# Nanobody variants at the arginine pocket of SH2 domain containing 1A

An arginine sits at the base of the pocket that SH2 domains use to hold phosphotyrosine. In the target, SH2 domain containing 1A, that pocket and its surroundings formed the site for a series of nanobody variants. All structures and binding outcomes here were computed, not measured.

Target sequence: MDTVPVYHGAITREAGEKLLLAAGTDGSYLLRDSESIPGVYCLCVLHQGYVYTYRVSQTETGSWSAETAPGVHRRLFRKVHNLISAFQKPNQGIVTPLQNPVVNHMKASYSPGRNEGYDLHLQPS

Starting nanobody: EVQLVESGGGVVQPGGSLRLSCAASGFSISILDLYWYRQAAGIERELIASISYGGLTYYVDSVKGRFTISRDNSENTMYLQMNSLRAEDTGLYYCAAILGYKDADGPPPYWGQGTLVTVSS

Structure prediction before any mutation:
Amino acid sequence: MDTVPVYHGAITREAGEKLLLAAGTDGSYLLRDSESIPGVYCLCVLHQGYVYTYRVSQTETGSWSAETAPGVHRRLFRKVHNLISAFQKPNQGIVTPLQNPVVNHMKASYSPGRNEGYDLHLQPS
Amino acid sequence: EVQLVESGGGVVQPGGSLRLSCAASGFSISILDLYWYRQAAGIERELIASISYGGLTYYVDSVKGRFTISRDNSENTMYLQMNSLRAEDTGLYYCAAILGYKDADGPPPYWGQGTLVTVSS
């Protein structure tokens, strides 16, 4: 989770909503820790001025899933970025496709870049 | 409006078992996140177990392995099976709920009135 650029850690639900409303673009999204269930995450998506929140969790086998609309098959993903990519498509069981990542600028880690070889430059964020 | 009514509390010996029920009305529990909280005398209410509408369960360490949360959508009722009860499990047990689909992780606005569990020898 720490390498996911849109992951904001233990920010509050209110803080996450303020970030999305400030971004203002439909389909803006971020991930944060759940306030109610330790070890679970929340995918938060802006749609028509309202923030919609979906639980994301890792199974015992290490796969990732989101609690989407009732009647939509619950899909398992190997990595969080696979989950995010899948939900960029329409009709995946969330209110709107993920379009505008709200990146956590406080991170100093690599994002999805390759780290093969001796390139030691860190991405700014 | 969601209304929640707990039942099944009582007096039980250490090592005994009890099953609490939380009957819901106003909404189908199939779209609710459901919680059990416990309040001992003089202490703040604590979350002890939860089940999301999608079936994700959580237990606090002190009850893990002894308590099991479950639900029955046909009876619109959540349960807490409590085994191997200890004196420290004594308290007032509340169920709580929130609409979980697309509004996950909010503080639950709906609460029952509580059912008393006393574990004493």

Numbering is sequential along each chain, not by an antibody scheme. At the start, the binder's CDR3 loop ran alongside the target strand carrying Thr53 and placed its own Asp105 against the pocket arginine, Arg32. CDR1 and CDR2 met target Arg55 and the neighbouring loops. Every mutation was in the binder.

## Trial 1: Proline at 104

Per the model, proline in place of Ala104 probably lowered affinity. This CDR3 alanine had nestled against target Thr53, Tyr54 and Arg55, sharing a backbone hydrogen bond with Thr53. The variant could not be placed reliably. Proline lacks an amide hydrogen and constrains the backbone, so it may have disrupted that pairing.

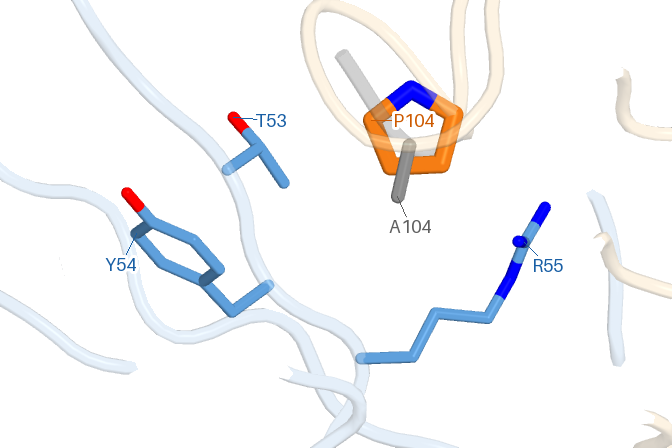
Proline in place of Ala104 beside target Thr53, Tyr54 and Arg55, with the old side chain gray, the new one orange and target residues blue. Each close-up shows one of several predicted models, with close polar atoms joined by dashes; the discussion ignores those that don't recur across predictions.

## Trial 2: Threonine at 52, glycine at 102

With threonine in place of Ser52 and glycine in place of Lys102, the complex was predicted to be more stable, and both were carried forward. In CDR2, threonine preserved serine's contact with target Arg55 and hydrogen bond to Glu67. In CDR3, glycine gave up packing against target Tyr52 and Tyr54 but kept the backbone bond to Thr53. Binder Tyr101 gained a hydrogen bond to the backbone of target Gly93. The loop may have settled differently, but neither mutation was tested alone.

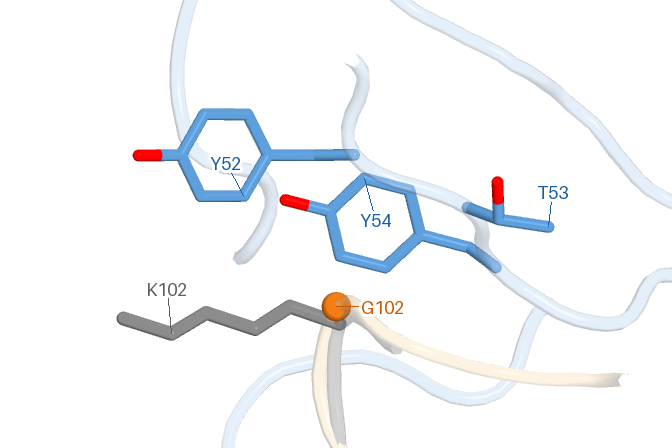
Glycine in place of Lys102, near target Tyr52, Thr53 and Tyr54.

## Trial 3: Serines at 52 and 54, phenylalanine at 101

Relative to the best design so far, serine in place of both Thr52 and Gly54, with phenylalanine in place of Tyr101, left predicted binding about the same. None was kept. Phenylalanine preserved the ring's packing but had no hydroxyl for target Gly93. Binder Ser54 gained a hydrogen bond to target Glu67, while binder Tyr53 lost one and position 52 stopped touching target Arg55. Gains and losses may have cancelled.

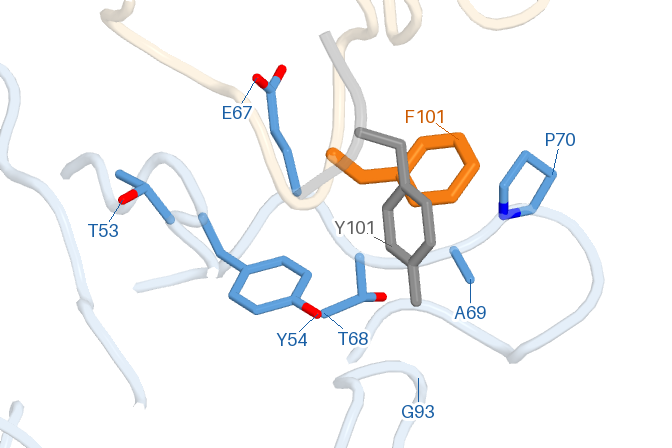
Phenylalanine in place of Tyr101, near target Tyr54, Thr68, Ala69, Pro70 and Gly93.

## Trial 4: Histidine at 56, leucine at 105

Per the model, histidine in place of Leu56 and leucine in place of Asp105 probably lowered affinity greatly. No dependable pose emerged. Aspartate had formed a salt bridge with target Arg32 and hydrogen bonds with Ser34, Ser36 and the backbone of Glu35 and Ser36, much as a phosphate might. Leucine could supply none of these, a likely cause, although disturbing binder Leu56's contact with target Val40 and Ser57 may have contributed.

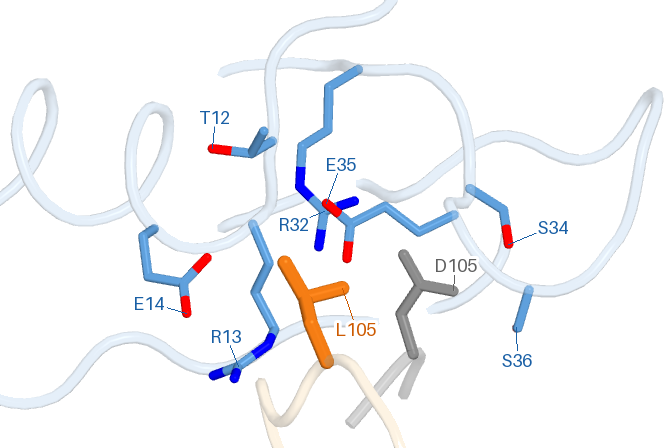
Leucine in place of Asp105, overlaid on the earlier pose, near target Arg32, Ser34, Glu35 and Ser36.

## Trial 5: Isoleucine at 56

Once the binder acquired isoleucine in place of Leu56, the modelled complex was about as stable as before, and leucine stayed. This CDR2 side chain traded target Val40 and Ser57 for Ile37 and Glu67, suggesting that the patch could accommodate a similar hydrophobic group in more than one way.

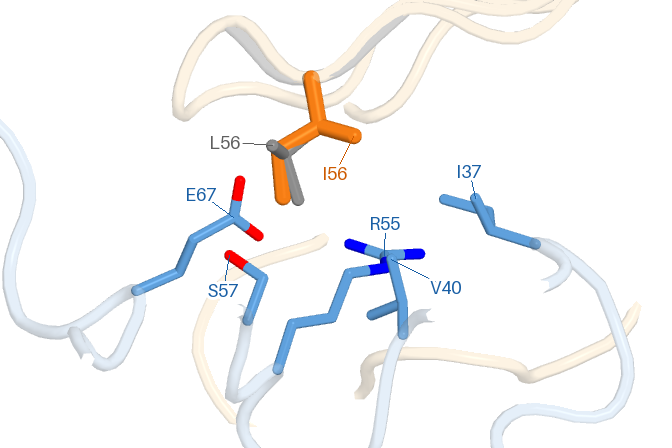
Isoleucine in place of Leu56, among target Ile37, Val40, Ser57 and Glu67.

## Trial 6: Aspartate at 102

Relative to the best design so far, aspartate in place of Gly102 made the predicted interaction far weaker. It touched target Tyr52 and Tyr54 and kept the backbone pairing. However, binder Tyr101 lost its contacts with target Tyr54 and Gly93, and binder Gly54 its hydrogen bond to target Arg74. A carboxylate is costly to strip of water, and these aromatic neighbours probably offered little in return.

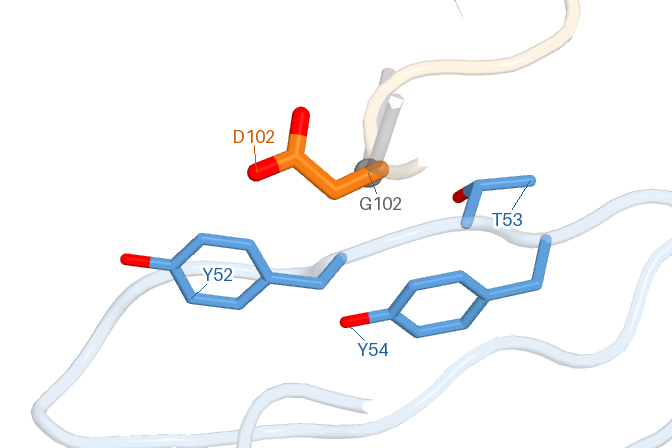
Aspartate in place of Gly102, near target Tyr52, Thr53 and Tyr54.

## Trial 7: Aspartate at 56, leucine at 102, proline at 105

The model indicated that aspartate in place of Leu56, leucine in place of Gly102 and proline in place of Asp105 probably cut affinity sharply. The binder's placement became uncertain. Proline removed the charge that had paired with target Arg32, while aspartate put a charge where leucine had met target Val40. Either could have hurt, and the effect of binder Leu102 could not be separated.

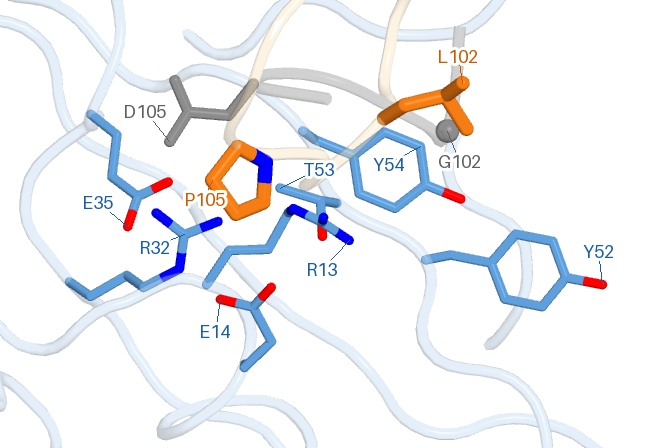
Proline in place of Asp105 and leucine in place of Gly102, overlaid on the earlier pose, near target Arg32, Glu35, Tyr52 and Tyr54.

## Trial 8: Tyrosines at 31 and 102, serine at 104

Given tyrosine in place of both Ile31 and Gly102, plus serine in place of Ala104, the complex was expected to be far less stable. It had no reliable pose. Ile31, in CDR1, had rested on target Pro70, and the other two had paired with the backbone of target Thr53. Added bulk or a poorly accommodated hydroxyl might have been responsible.

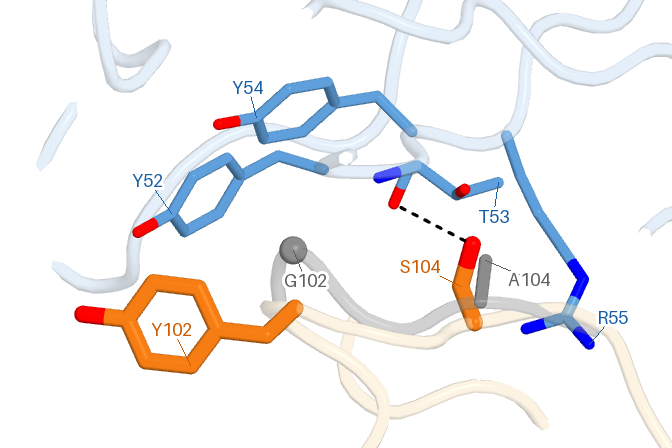
Serine in place of Ala104 and tyrosine in place of Gly102, along target Tyr52 through Arg55.

## Trial 9: Glycine at 98, alanine at 102, lysine at 109

Relative to the best design so far, glycine in place of Ile98, alanine in place of Gly102 and lysine in place of Pro109 made the predicted interaction stronger. All three CDR3 mutations were kept. Alanine's methyl group reached target Tyr52 and Tyr54, although binder Tyr101 lost its bond to target Gly93 and binder Asp105 its contact with target Cys42. Positions 98 and 109 made no lasting target contact before or after, but may have influenced loop shape, so alanine could not take sole credit.

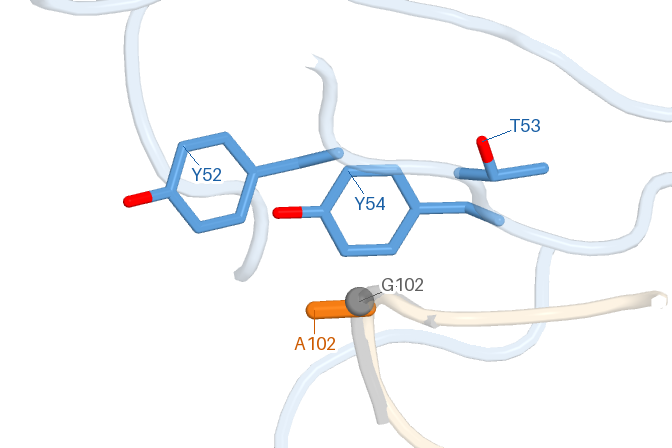
Alanine in place of Gly102, near target Tyr52, Thr53 and Tyr54.

## Trial 10: Lysine at 55, asparagine at 56

Per the model, lysine in place of Gly55 and asparagine in place of Leu56 probably lowered affinity greatly. In CDR2, glycine had only grazed target Glu67, and lysine found no consistent partner. Asparagine exchanged leucine's packing against target Val40 and Ser57 for a hydrogen bond to Glu67. Losing either the nonpolar contact or glycine's backbone freedom could have outweighed that bond.

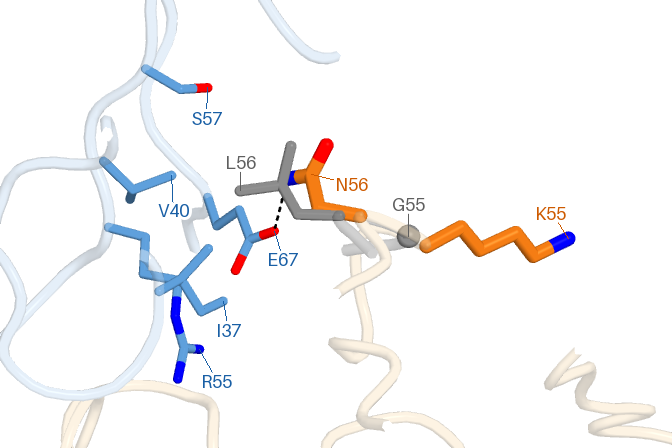
Asparagine in place of Leu56 and lysine in place of Gly55, near target Val40, Ser57 and Glu67.

## Trial 11: Histidine at 103

With histidine in place of Asp103, the complex was predicted to be more stable, and the mutation was kept. Both residues made the same backbone hydrogen bond with target Thr53, so direct contacts did not explain the gain. Nearby, binder Tyr101 recovered its bond to target Gly93, perhaps because CDR3 sat differently without the negative charge.

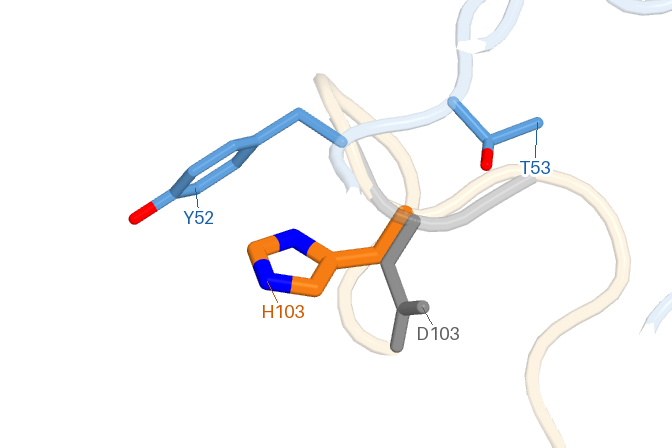
Histidine in place of Asp103, beside target Tyr52 and Thr53.

## Trial 12: Isoleucine at 101

Compared with the best design so far, isoleucine in place of Tyr101 made the computed interaction far weaker. Tyrosine had lain against target Tyr54, Thr68 and Ala69 and bonded to Gly93, whereas isoleucine reached only Pro70. Binder Ala104 also lost contact with target Tyr54, and new contacts elsewhere did not compensate. Since phenylalanine had been tolerated alongside other mutations, the ring probably mattered more than its hydroxyl.

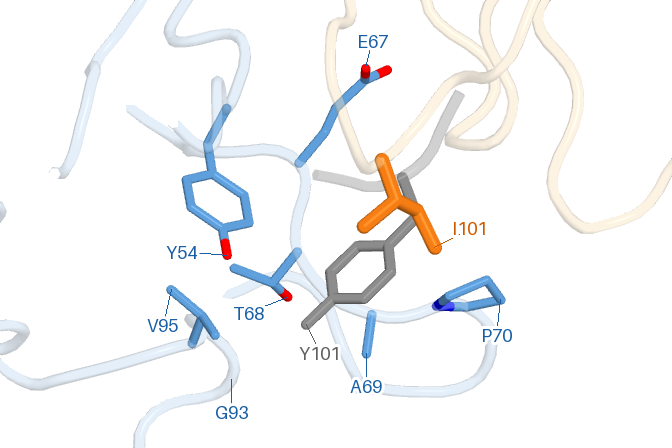
Isoleucine in place of Tyr101, near target Tyr54, Thr68, Ala69, Pro70 and Gly93.

## Trial 13: Lysine at 33

According to the model, lysine in place of Asp33 probably caused a large drop in affinity. This CDR1 aspartate had formed a salt bridge with target Arg55, and the variant found no convincing placement. Reversing the charge likely turned attraction into repulsion.

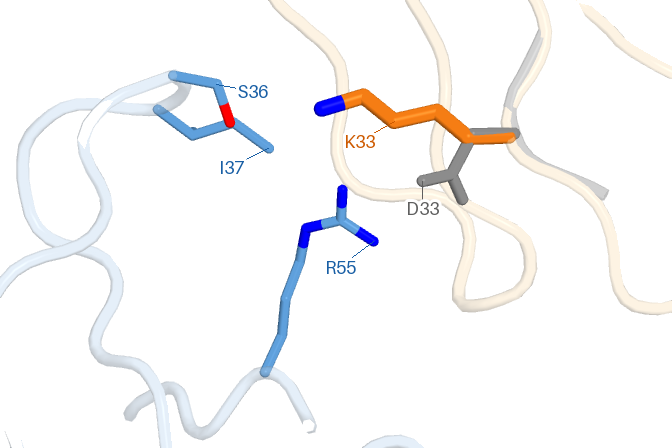
Lysine in place of Asp33, overlaid on the earlier pose, near target Ser36, Ile37 and Arg55.

## Trial 14: Arginine at 102

When the binder acquired arginine in place of Ala102, the modelled complex was about as stable as before, so alanine stayed. Arginine kept the contacts with target Tyr52, Thr53 and Tyr54. Binder Leu56 and Asp105 gained packing, while binder Tyr101 lost its hold on target Tyr54 and Gly93. There was apparently room for a long side chain, but length alone brought no benefit.

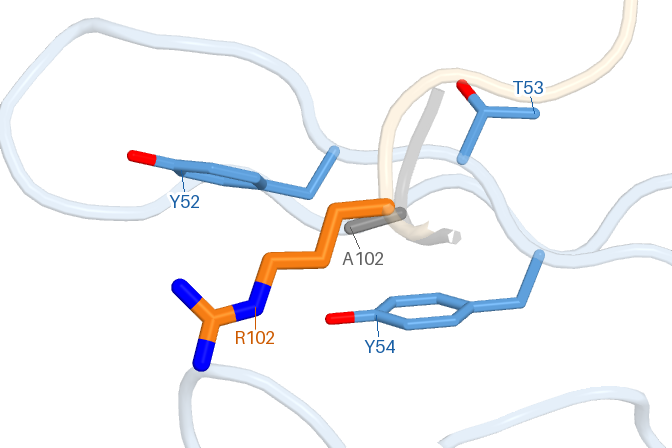
Arginine in place of Ala102, near target Tyr52, Thr53 and Tyr54.

## Trial 15: Asparagine at 58, tryptophan at 102, glutamine at 104

Relative to the best design so far, asparagine in place of Tyr58, tryptophan in place of Ala102 and glutamine in place of Ala104 made predicted binding far weaker. No trustworthy pose resulted. CDR2 lost the ring that had covered target Ile37 and Pro38, and the larger CDR3 residues may have crowded the target strand. Their separate effects remained unknown.

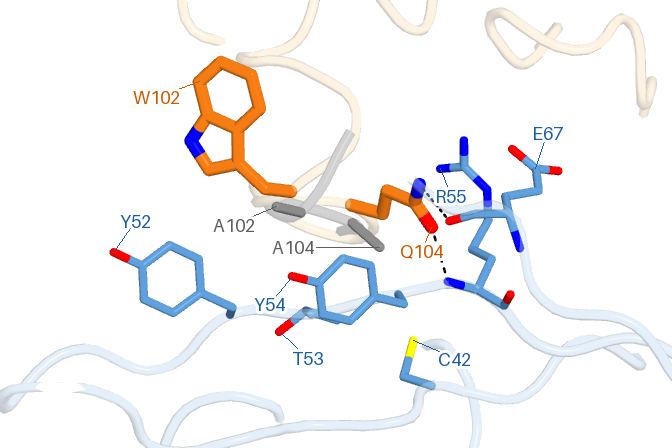
Glutamine in place of Ala104 and tryptophan in place of Ala102, near target Cys42 and Tyr52 through Arg55.

## Trial 16: Histidine at 102

Per the model, histidine in place of Ala102 probably boosted affinity, and it was carried forward. Histidine retained alanine's contacts, reached target Val95 and formed a hydrogen bond with target Tyr54. Binder Tyr53, Leu56 and His103 also gained contacts with target Thr68, Glu67 and Tyr52, respectively. A compact ring with polar nitrogens seemed to suit a surface offering both aromatic packing and a hydrogen-bond partner.

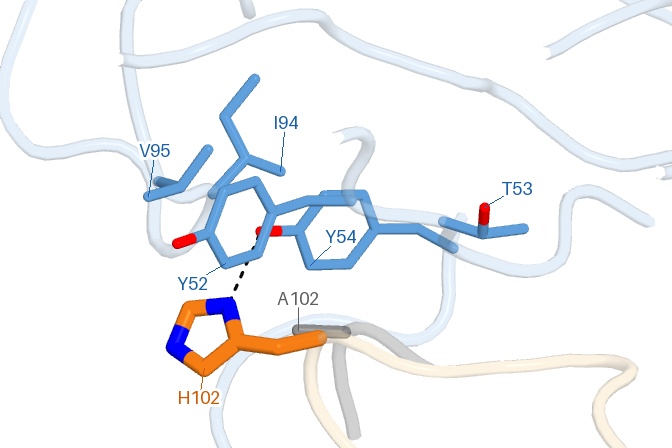
Histidine in place of Ala102, among target Tyr52, Tyr54, Ile94 and Val95.

## Trial 17: Lysine at 30

With lysine in place of Ser30, the complex was expected to be about as stable as before, and serine stayed. This CDR1 residue went from brushing target Pro70 to resting against it. Such contact from a flexible side chain at the rim was probably worth little.

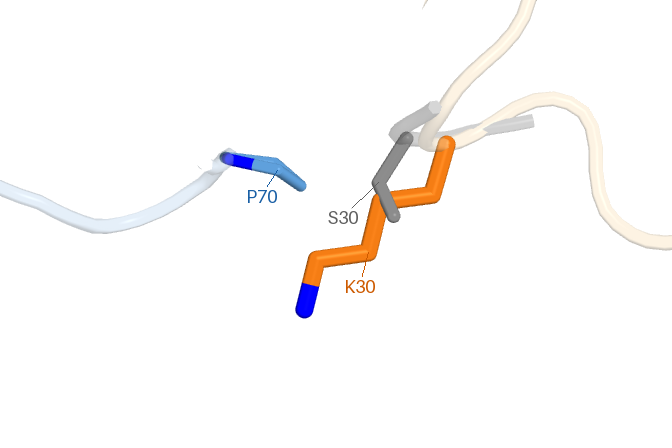
Lysine in place of Ser30, beside target Pro70.

## What the target wanted from a binder

The best design overall came from trial 16 and was predicted to bind far better than the start. It carried Thr52, Gly98, His102, His103 and Lys109.

Final nanobody: EVQLVESGGGVVQPGGSLRLSCAASGFSISILDLYWYRQAAGIERELIASITYGGLTYYVDSVKGRFTISRDNSENTMYLQMNSLRAEDTGLYYCAAGLGYHHADGPPKYWGQGTLVTVSS

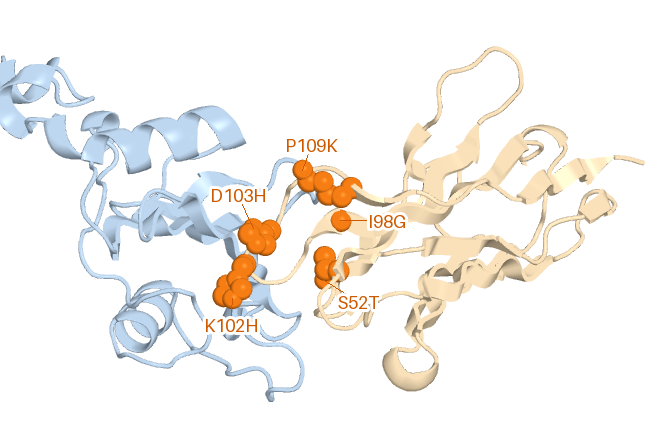
The whole final complex, with the target pale blue, the binder pale orange and side chains differing from the start as orange spheres.

The predictions favored acidic partners for two target arginines: binder Asp105 for Arg32 and binder Asp33 for Arg55. They also favored a CDR3 backbone paired with target Thr53, with an aromatic ring at binder position 101, histidines at 102 and 103, and a small alanine at 104. In CDR2, they supported leucine or isoleucine at 56 and were consistent with keeping Tyr58 against target Pro38.

The clearest things to avoid, each predicted to weaken binding on its own, were lysine at 33, isoleucine at 101, aspartate at 102 and proline at 104. Removing the acid at 105, making 56 polar and placing serine or glutamine at 104 also looked unfavorable, though that evidence came only from combined mutations.